Client: The target is a cupin domain protein: MTDEPEPLKDASHLYEVERTEYHAQRPGFRIIELQISPTQNVPWHFHSQIQDTFYVIEGVLKIYLQDPQEEITLNAGETYSVQPRRPHLVTNAATSSTTFLVLQGIGEYDFVPLNEEAH

The starting nanobody, numbered sequentially along its chain, is: QVQLVESGGGVVQAGGSLRLSCAASGSGIRVGAMAWYRQAPGNVRRLVAAIHIFFDDANYEDSVRGRFTISRDNAENTVSLQMNSLKPEDTAIYYCNVNVFLIDGSRSYTSWGQGTQVTVSS

Modelled complex:
């Protein structure tokens, strides 16, 4: 059967967003601002070592998680943290662009994409 | 690469109905979110309605809520927009927009249809 994809050190080519801005990029720590349209998303993935902390600036972010299954909705000003190795999918639940920060750390960044065929 | 085929636009009198359709096809892909946007002359392109693979509820802009219904057929990767009680202010070019996932990984991108004109006359 299909094996898991290899961890990636740079995921910038794997999905489209409207805008990306780095506020901090230091060894073991990043703060990234993303803006996504109602149909754009960060596909299913997990990170081996780092925690993602989401902070919504504008719009509505909806995060789907596994292990265990969970759905989280974040409005502007709200946050949620995803532990290392927890699969998640990040979507926009607003009718316009959603802008959010992703605080990533502490540790070596990777991106482990997951097969979406299993819905 | 995904191919999008839009249909259903045209000219209709106020109070009438139209149904737009957009079929997405391609090998090695899965279609995620599907949406209709519109752009009136002199305005930016704005979302009309979106429907996602992971939840049943659709999102609608306020001005169309109750009059328009977005739906999808996952077997055919087709999104439709039923537009009832049409008003002159609904006149615009309507664009299909889909998010596409590659089956073998997590990569995704969006693709736009070429647009279809909807004209609502008094």
């Amino acid at each position: 059967m299909t094996d898991e994809p290899e961890p990636l050190k740079d995921a910038s080519h794997l999905y489209e967003v409207e805008r990306t801005e780095y506020h901090a990029q230091r060894p073991g720590f990043r703060i990234i601002e993303l803006q996504i349209s109602p149909t754009q998303n960060v596909p299913w993935h997990f990170h081996s070592q780092i925690q993602d902390t989401f902070y919504v600036i504008e719009g509505v972010l909806k995060i789907y998680l596994q292990d265990p299954q969970e759905e989280i909705t974040l409005n502007a000003g709200e946050t949620y943290s995803v532990q290392p190795r927890r699969p998640h999918l990040v979507t926009n639940a607003a009718t316009s662009s959603t802008t959010f920060l992703v605080l990533q750390g502490i540790g070596e960044y990777d991106f482990v994409p997951l097969n979406e065929e299993a819905h | 690469q995904v191919q999008l085929v839009e249909s259903g636009g045209g000219v209709v009198q106020a109070g009438g109905s139209l149904r737009l359709s957009c079929a997405a096809s391609g090998s090695g892909i899965r279609v995620g979110a599907m949406a209709w946007y519109r752009q009136a002359p002199g305005n930016v392109r704005r979302l009309v309605a979106a429907i996602h693979i992971f939840f049943d509820d659709a999102n609608y802009e306020d001005s169309v809520r109750g009059r328009f219904t977005i739906s999808r057929d996952n077997a055919e990767n087709t999104v439709s927009l039923q537009m009832n009680s049409l008003k002159p202010e609904d006149t615009a070019i309507y664009y299909c927009n889909v998010n596409v996932f590659l089956i073998d990984g997590s990569r995704s991108y969006t693709s736009w249809g070429q647009g279809t004109q909807v004209t609502v006359s008094s």

Consultant: All structures and binding effects here are computed predictions, not measurements.

Client: What does leucine in place of the binder's Phe55 do?

Consultant: It scores level with the starting design, which remains our template. Both side chains rest against target Tyr64, so that contact seems not to require an aromatic ring.

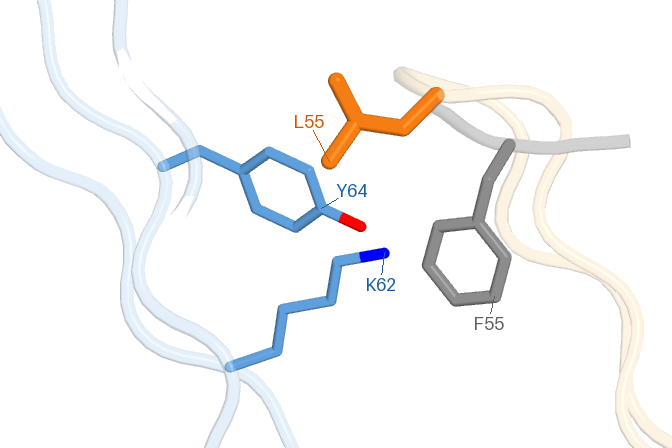
Leucine (orange) in place of Phe55 (gray), with target Lys62 and Tyr64 in blue. Here and below, any dashes link polar atoms that lie close in one sampled model; the text follows the consensus of the predictions, so the two can differ.

Client: And glutamine in place of Ala33, with methionine in place of Ser108?

Consultant: Predicted affinity is far lower. In the template, Ala33 touches target Thr39, and Ser108 pairs backbone to backbone with target Leu14. The variant has no reliable placement, and neither substitution can be singled out.

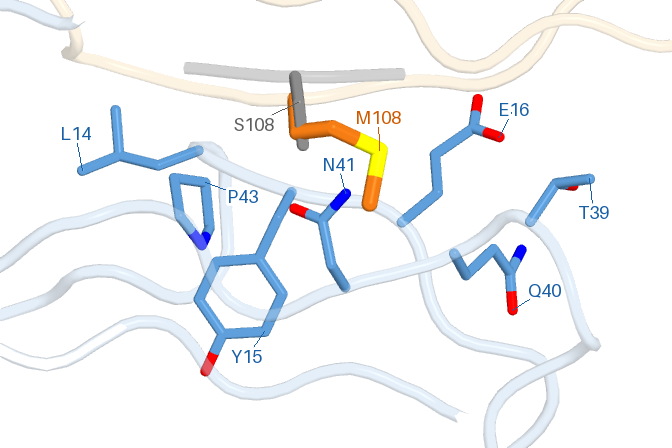
Methionine in place of Ser108, overlaid on the template's pose, with target residues including Leu14, Tyr15 and Glu16.

Client: What about asparagine in place of Thr110?

Consultant: The score hardly moves, so threonine stays. Thr110 hydrogen-bonds to target Glu16 and touches target Gln40, whereas asparagine bonds to target Thr39. Binder Phe101 also loses contact with target Asn41. The new bonds may offset the losses.

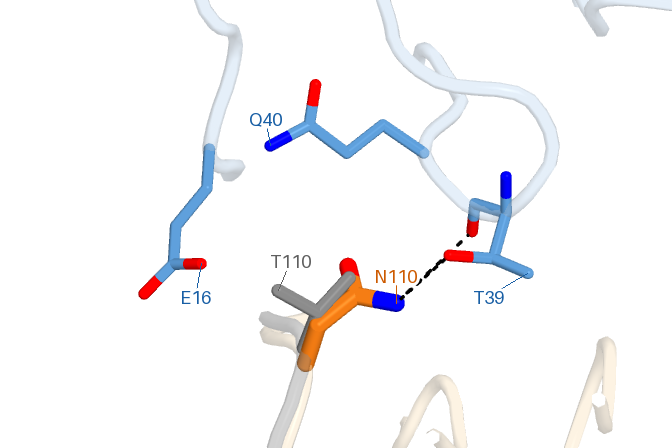
Asparagine in place of Thr110, with target Glu16, Thr39 and Gln40.

Client: Asparagine in place of Arg30, leucine in place of Phe54 and histidine in place of Asn99?

Consultant: That variant scores far below the template, and its binding mode is uncertain. Arg30 only grazes the target, while Phe54 meets target Tyr64 and Leu89, and Asn99 hydrogen-bonds to target Thr39 and Asn41. Disrupting those bonds is one possible cause.

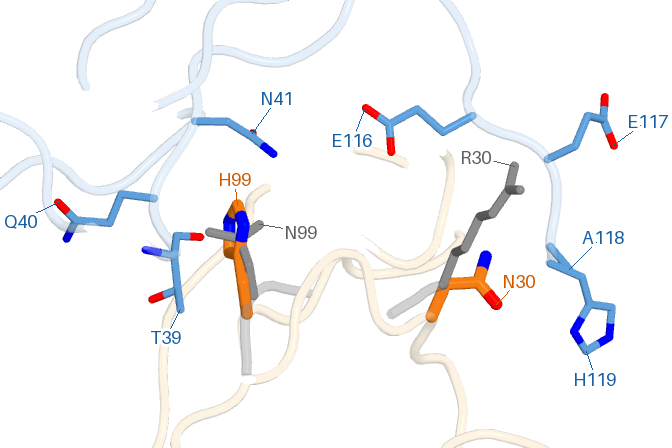
Histidine in place of Asn99 and asparagine in place of Arg30, with target residues including Thr39, Asn41 and Glu117.

Client: How does histidine in place of Asn97 fare?

Consultant: It comes out far behind in the prediction. Asn97 hydrogen-bonds to target Thr39 and nestles against it; with histidine, no convincing complex emerges. The ring probably cannot reproduce the small amide's fit.

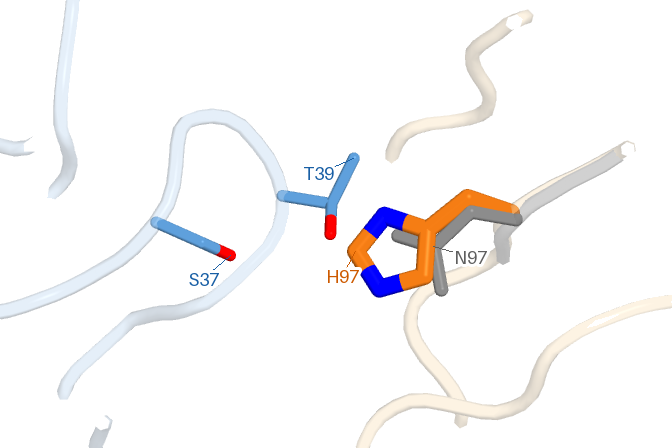
Histidine in place of Asn97, overlaid on the template's pose, with target Ser37 and Thr39.

Client: And glycine in place of Ser106, in CDR3?

Consultant: Predicted affinity is higher, and this becomes the template. Serine lies against target Pro113, while glycine merely brushes target Leu14. The contacts don't explain the gain, though glycine's backbone freedom may help the loop settle.

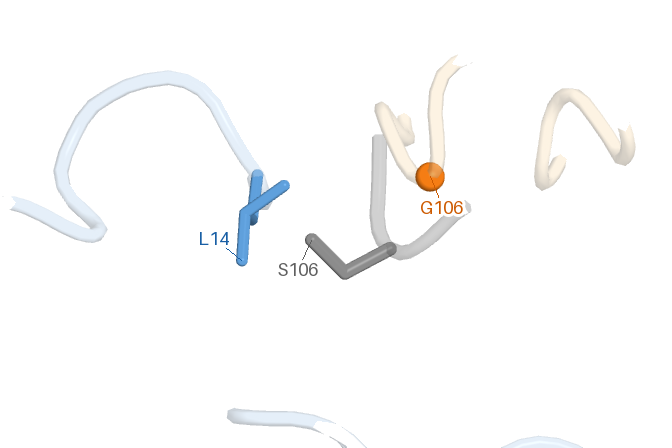
Glycine in place of Ser106, with target Leu14 and the earlier binder overlaid on the new pose.

Client: Isoleucine in place of Phe55, asparagine in place of Asp57 and methionine in place of Ile103?

Consultant: The combination is inferior by the score. Position 55 loses its contact with target Tyr64, although Asn57 gains a hydrogen bond to that tyrosine. Neither residue at 103 engages the target consistently. The cause isn't isolated.

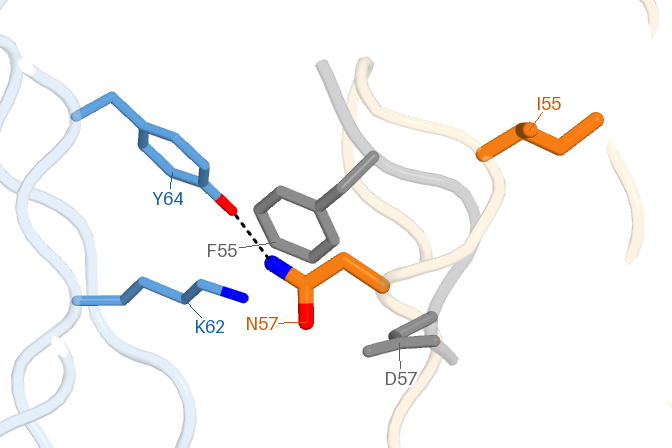
Isoleucine in place of Phe55 and asparagine in place of Asp57, with target Lys62 and Tyr64 and the earlier binder overlaid.

Client: What happens with tyrosine in place of Phe55?

Consultant: Predicted affinity is essentially unchanged, and the template stands. Position 55 lets go of target Tyr64, while binder Phe54 picks up target His119. Losing that Tyr64 contact is apparently not always costly.

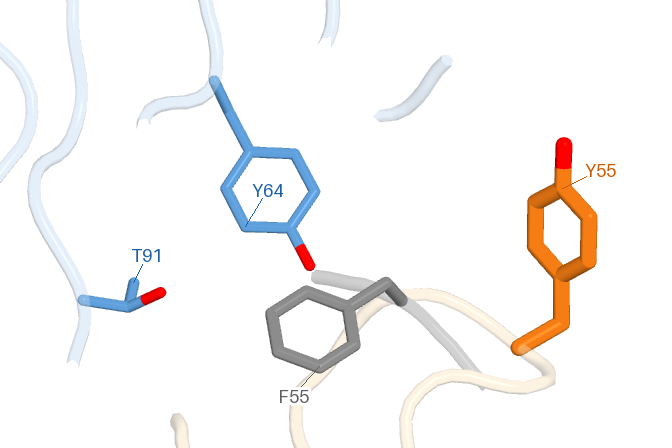
Tyrosine in place of Phe55, with target Tyr64 and Thr91.

Client: Tyrosine in place of both Ala35 and Asp57, plus lysine in place of Ile103?

Consultant: This scores far below the template and cannot be placed with confidence. Of the original residues, only Ala35 reaches the target, lightly, at Thr39. A tyrosine might crowd that spot, but either other substitution could be responsible.

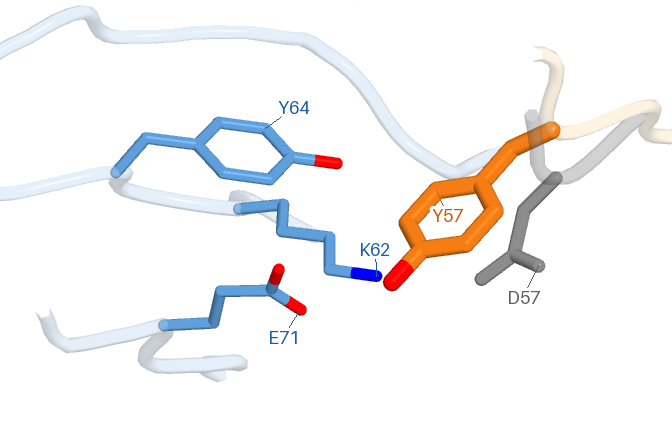
Tyrosine in place of Asp57, overlaid on the template's pose, with target Lys62, Tyr64 and Glu71.

Client: How about leucine in place of both Phe101 and Tyr109, with serine in place of Gly106?

Consultant: It comes out behind in the prediction. Phe101 sits against target Pro43, which Leu101 only skims. Leu109 makes fuller contact with target Glu16, and binder Ser108 gains target Tyr15. Weaker proline packing and undoing the favorable glycine may both contribute.

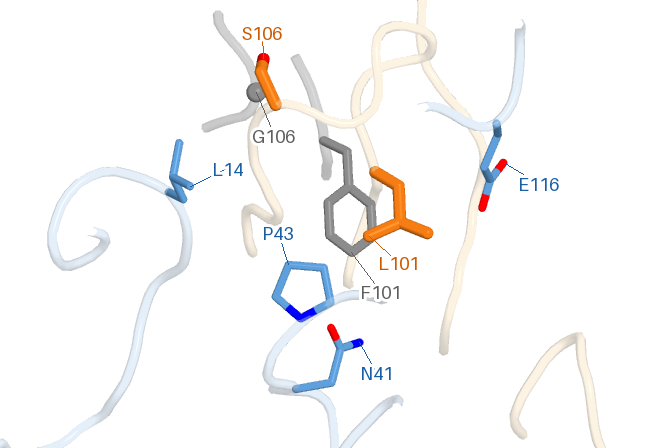
Leucine in place of Phe101 and serine in place of Gly106, with target Leu14, Asn41, Pro43 and Glu116.

Client: Lysine in place of both Phe55 and Asn97, and leucine in place of Phe101?

Consultant: Predicted affinity is much lower, with no dependable bound arrangement. The original residues contact target Tyr64, Thr39 and Pro43, respectively. Given the histidine result at 97, I suspect the long, charged lysine there, but cannot separate the effects.

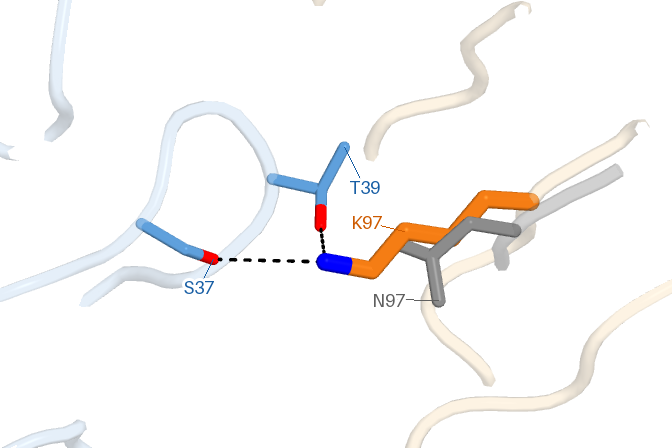
Lysine in place of Asn97, with target Ser37 and Thr39.

Client: What of arginine in place of Phe54 and phenylalanine in place of Tyr109?

Consultant: The pair scores above the template and replaces it. Phe54 lies against target Trp44 and Leu89, whereas arginine hydrogen-bonds to the target's His119 and Glu116 backbone. Position 109 still just grazes target Glu16. Elsewhere, binder Phe55 gains target Leu89, and binder Asp57 and Arg107 bond to target Tyr64 and His13, respectively. Arginine's long polar reach plausibly helps, though it isn't tested alone.

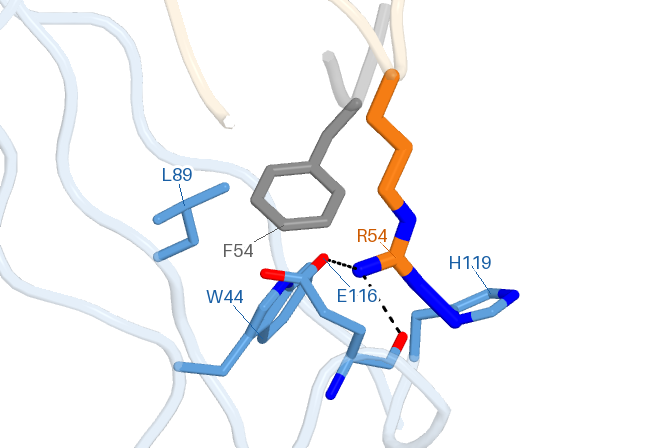
Arginine in place of Phe54, with target Trp44, Leu89, Glu116 and His119.

Client: And histidine in place of Ala33?

Consultant: It roughly ties on score and isn't kept. Histidine retains target Thr39 and adds target Thr91. Binder Asn97, Asn99 and Phe101 gain contacts, while Phe55 and Arg107 lose some. Position 33 seems to have room for a larger side chain.

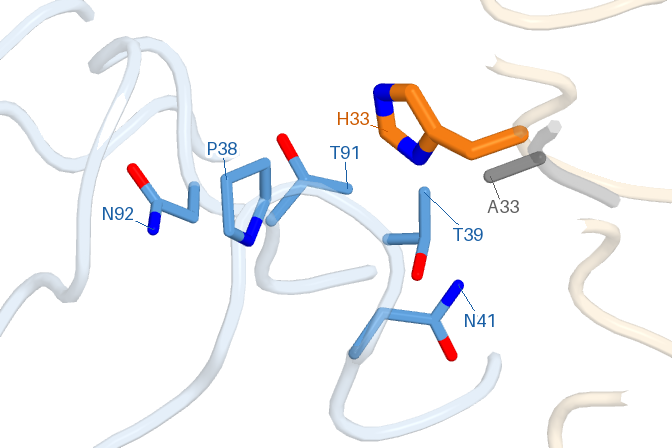
Histidine in place of Ala33, with target residues including Thr39 and Thr91.

Client: Histidine in place of Phe55, aspartate in place of Asn97 and tryptophan in place of Phe109?

Consultant: By the score, that is inferior. His55 gives up phenylalanine's contacts with target Tyr64 and Leu89. Asp97 still bonds to target Thr39, Trp109 leans on target Glu16, binder Ile53 reaches target Tyr64, and Arg54 forms a salt bridge with target Glu71. The lost packing or the new charge at 97 may outweigh the gains.

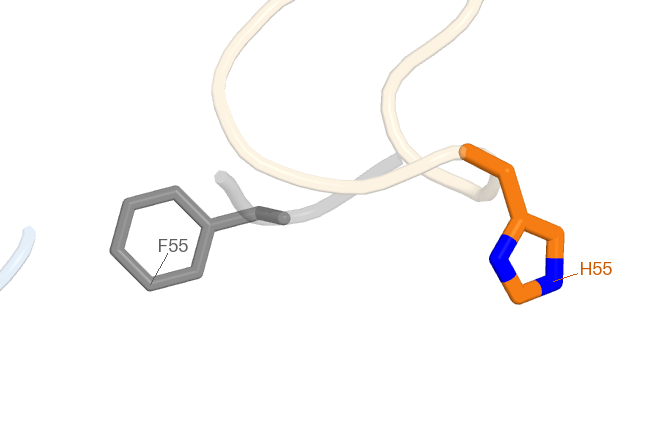
Histidine in place of Phe55, with the earlier binder overlaid on the new pose.

Client: What does lysine in place of His52 do?

Consultant: It comes out ahead in the prediction and becomes the template. Lysine keeps histidine's contact with target Thr91 and its bond to the target's Asn92 backbone, and also reaches target Tyr64. The flexible chain may fit this surface better, even though binder Arg107 loses its bond to target His13.

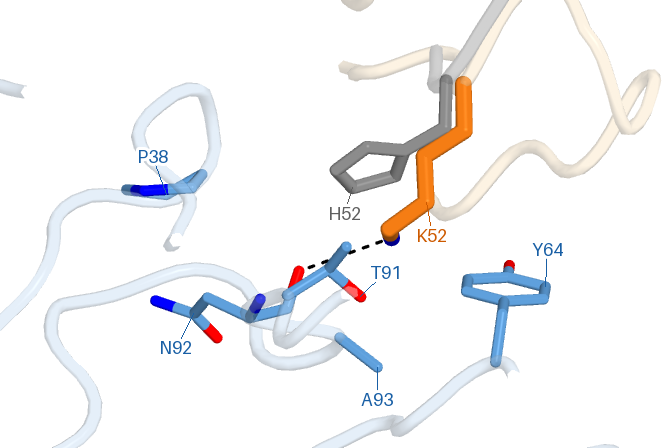
Lysine in place of His52, with target residues including Tyr64, Thr91 and Asn92.

Client: Glutamine in place of Lys52, threonine in place of Ala58 and tyrosine in place of Phe109?

Consultant: This variant is superior by the score, and all three carry forward. Gln52 keeps only target Thr91, position 58 still has no stable contact, and either ring at 109 rests on target Glu16. Binder Asn97 adds packing against target Thr39, and Arg107 regains target His13. Contacts at the substituted positions don't explain the improvement.

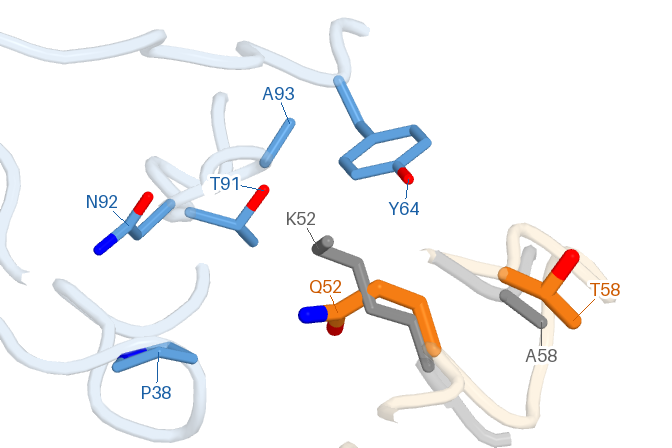
Glutamine in place of Lys52 and threonine in place of Ala58, with target residues including Tyr64, Thr91 and Asn92.

Client: Which design is best overall?

Consultant: That last variant, which scores far above the start and differs from it by Gln52, Arg54, Thr58 and Gly106: QVQLVESGGGVVQAGGSLRLSCAASGSGIRVGAMAWYRQAPGNVRRLVAAIQIRFDDTNYEDSVRGRFTISRDNAENTVSLQMNSLKPEDTAIYYCNVNVFLIDGGRSYTSWGQGTQVTVSS

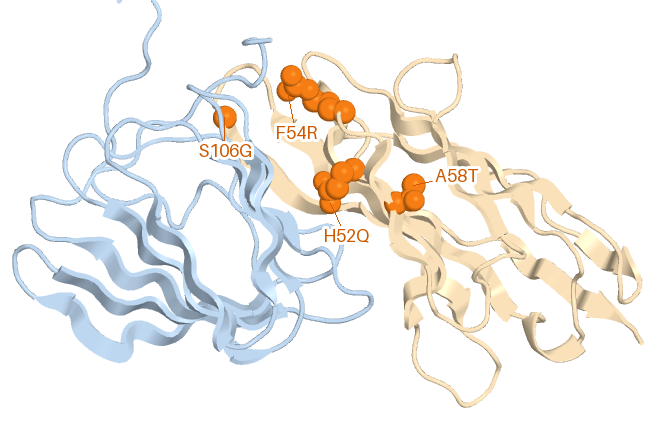
The final complex, with the target pale blue, the binder pale orange and side chains that differ from the start as orange spheres.

Client: So what does this target want from a binder?

Consultant: The predictions favor small neutral amides at binder 97 and 99, hydrogen-bonding around target Thr39 and Asn41, with the clearest evidence at 97. They favor glycine at 106, just before binder residues 107 to 110 run along target His13 to Glu16. The best design also keeps Phe101 against target Pro43 and framework Leu47 against target Pro38 and Thr95.

In CDR2, the favored combination has a flexible polar side chain at 52 against target Thr91, arginine at 54 pairing with target Glu116, and a hydrophobic residue at 55 over target Tyr64 and Leu89. Binder Asp57 forms a salt bridge with target Lys62, and Asn59 bonds to the target's backbone at Ala93 and Ala94.

The predictions argue against histidine at 97 and, less certainly, against charge there or bulk at 35 and 99, which appear only alongside other substitutions. Positions 33, 55 and 110 tolerate some change, but without predicted gain.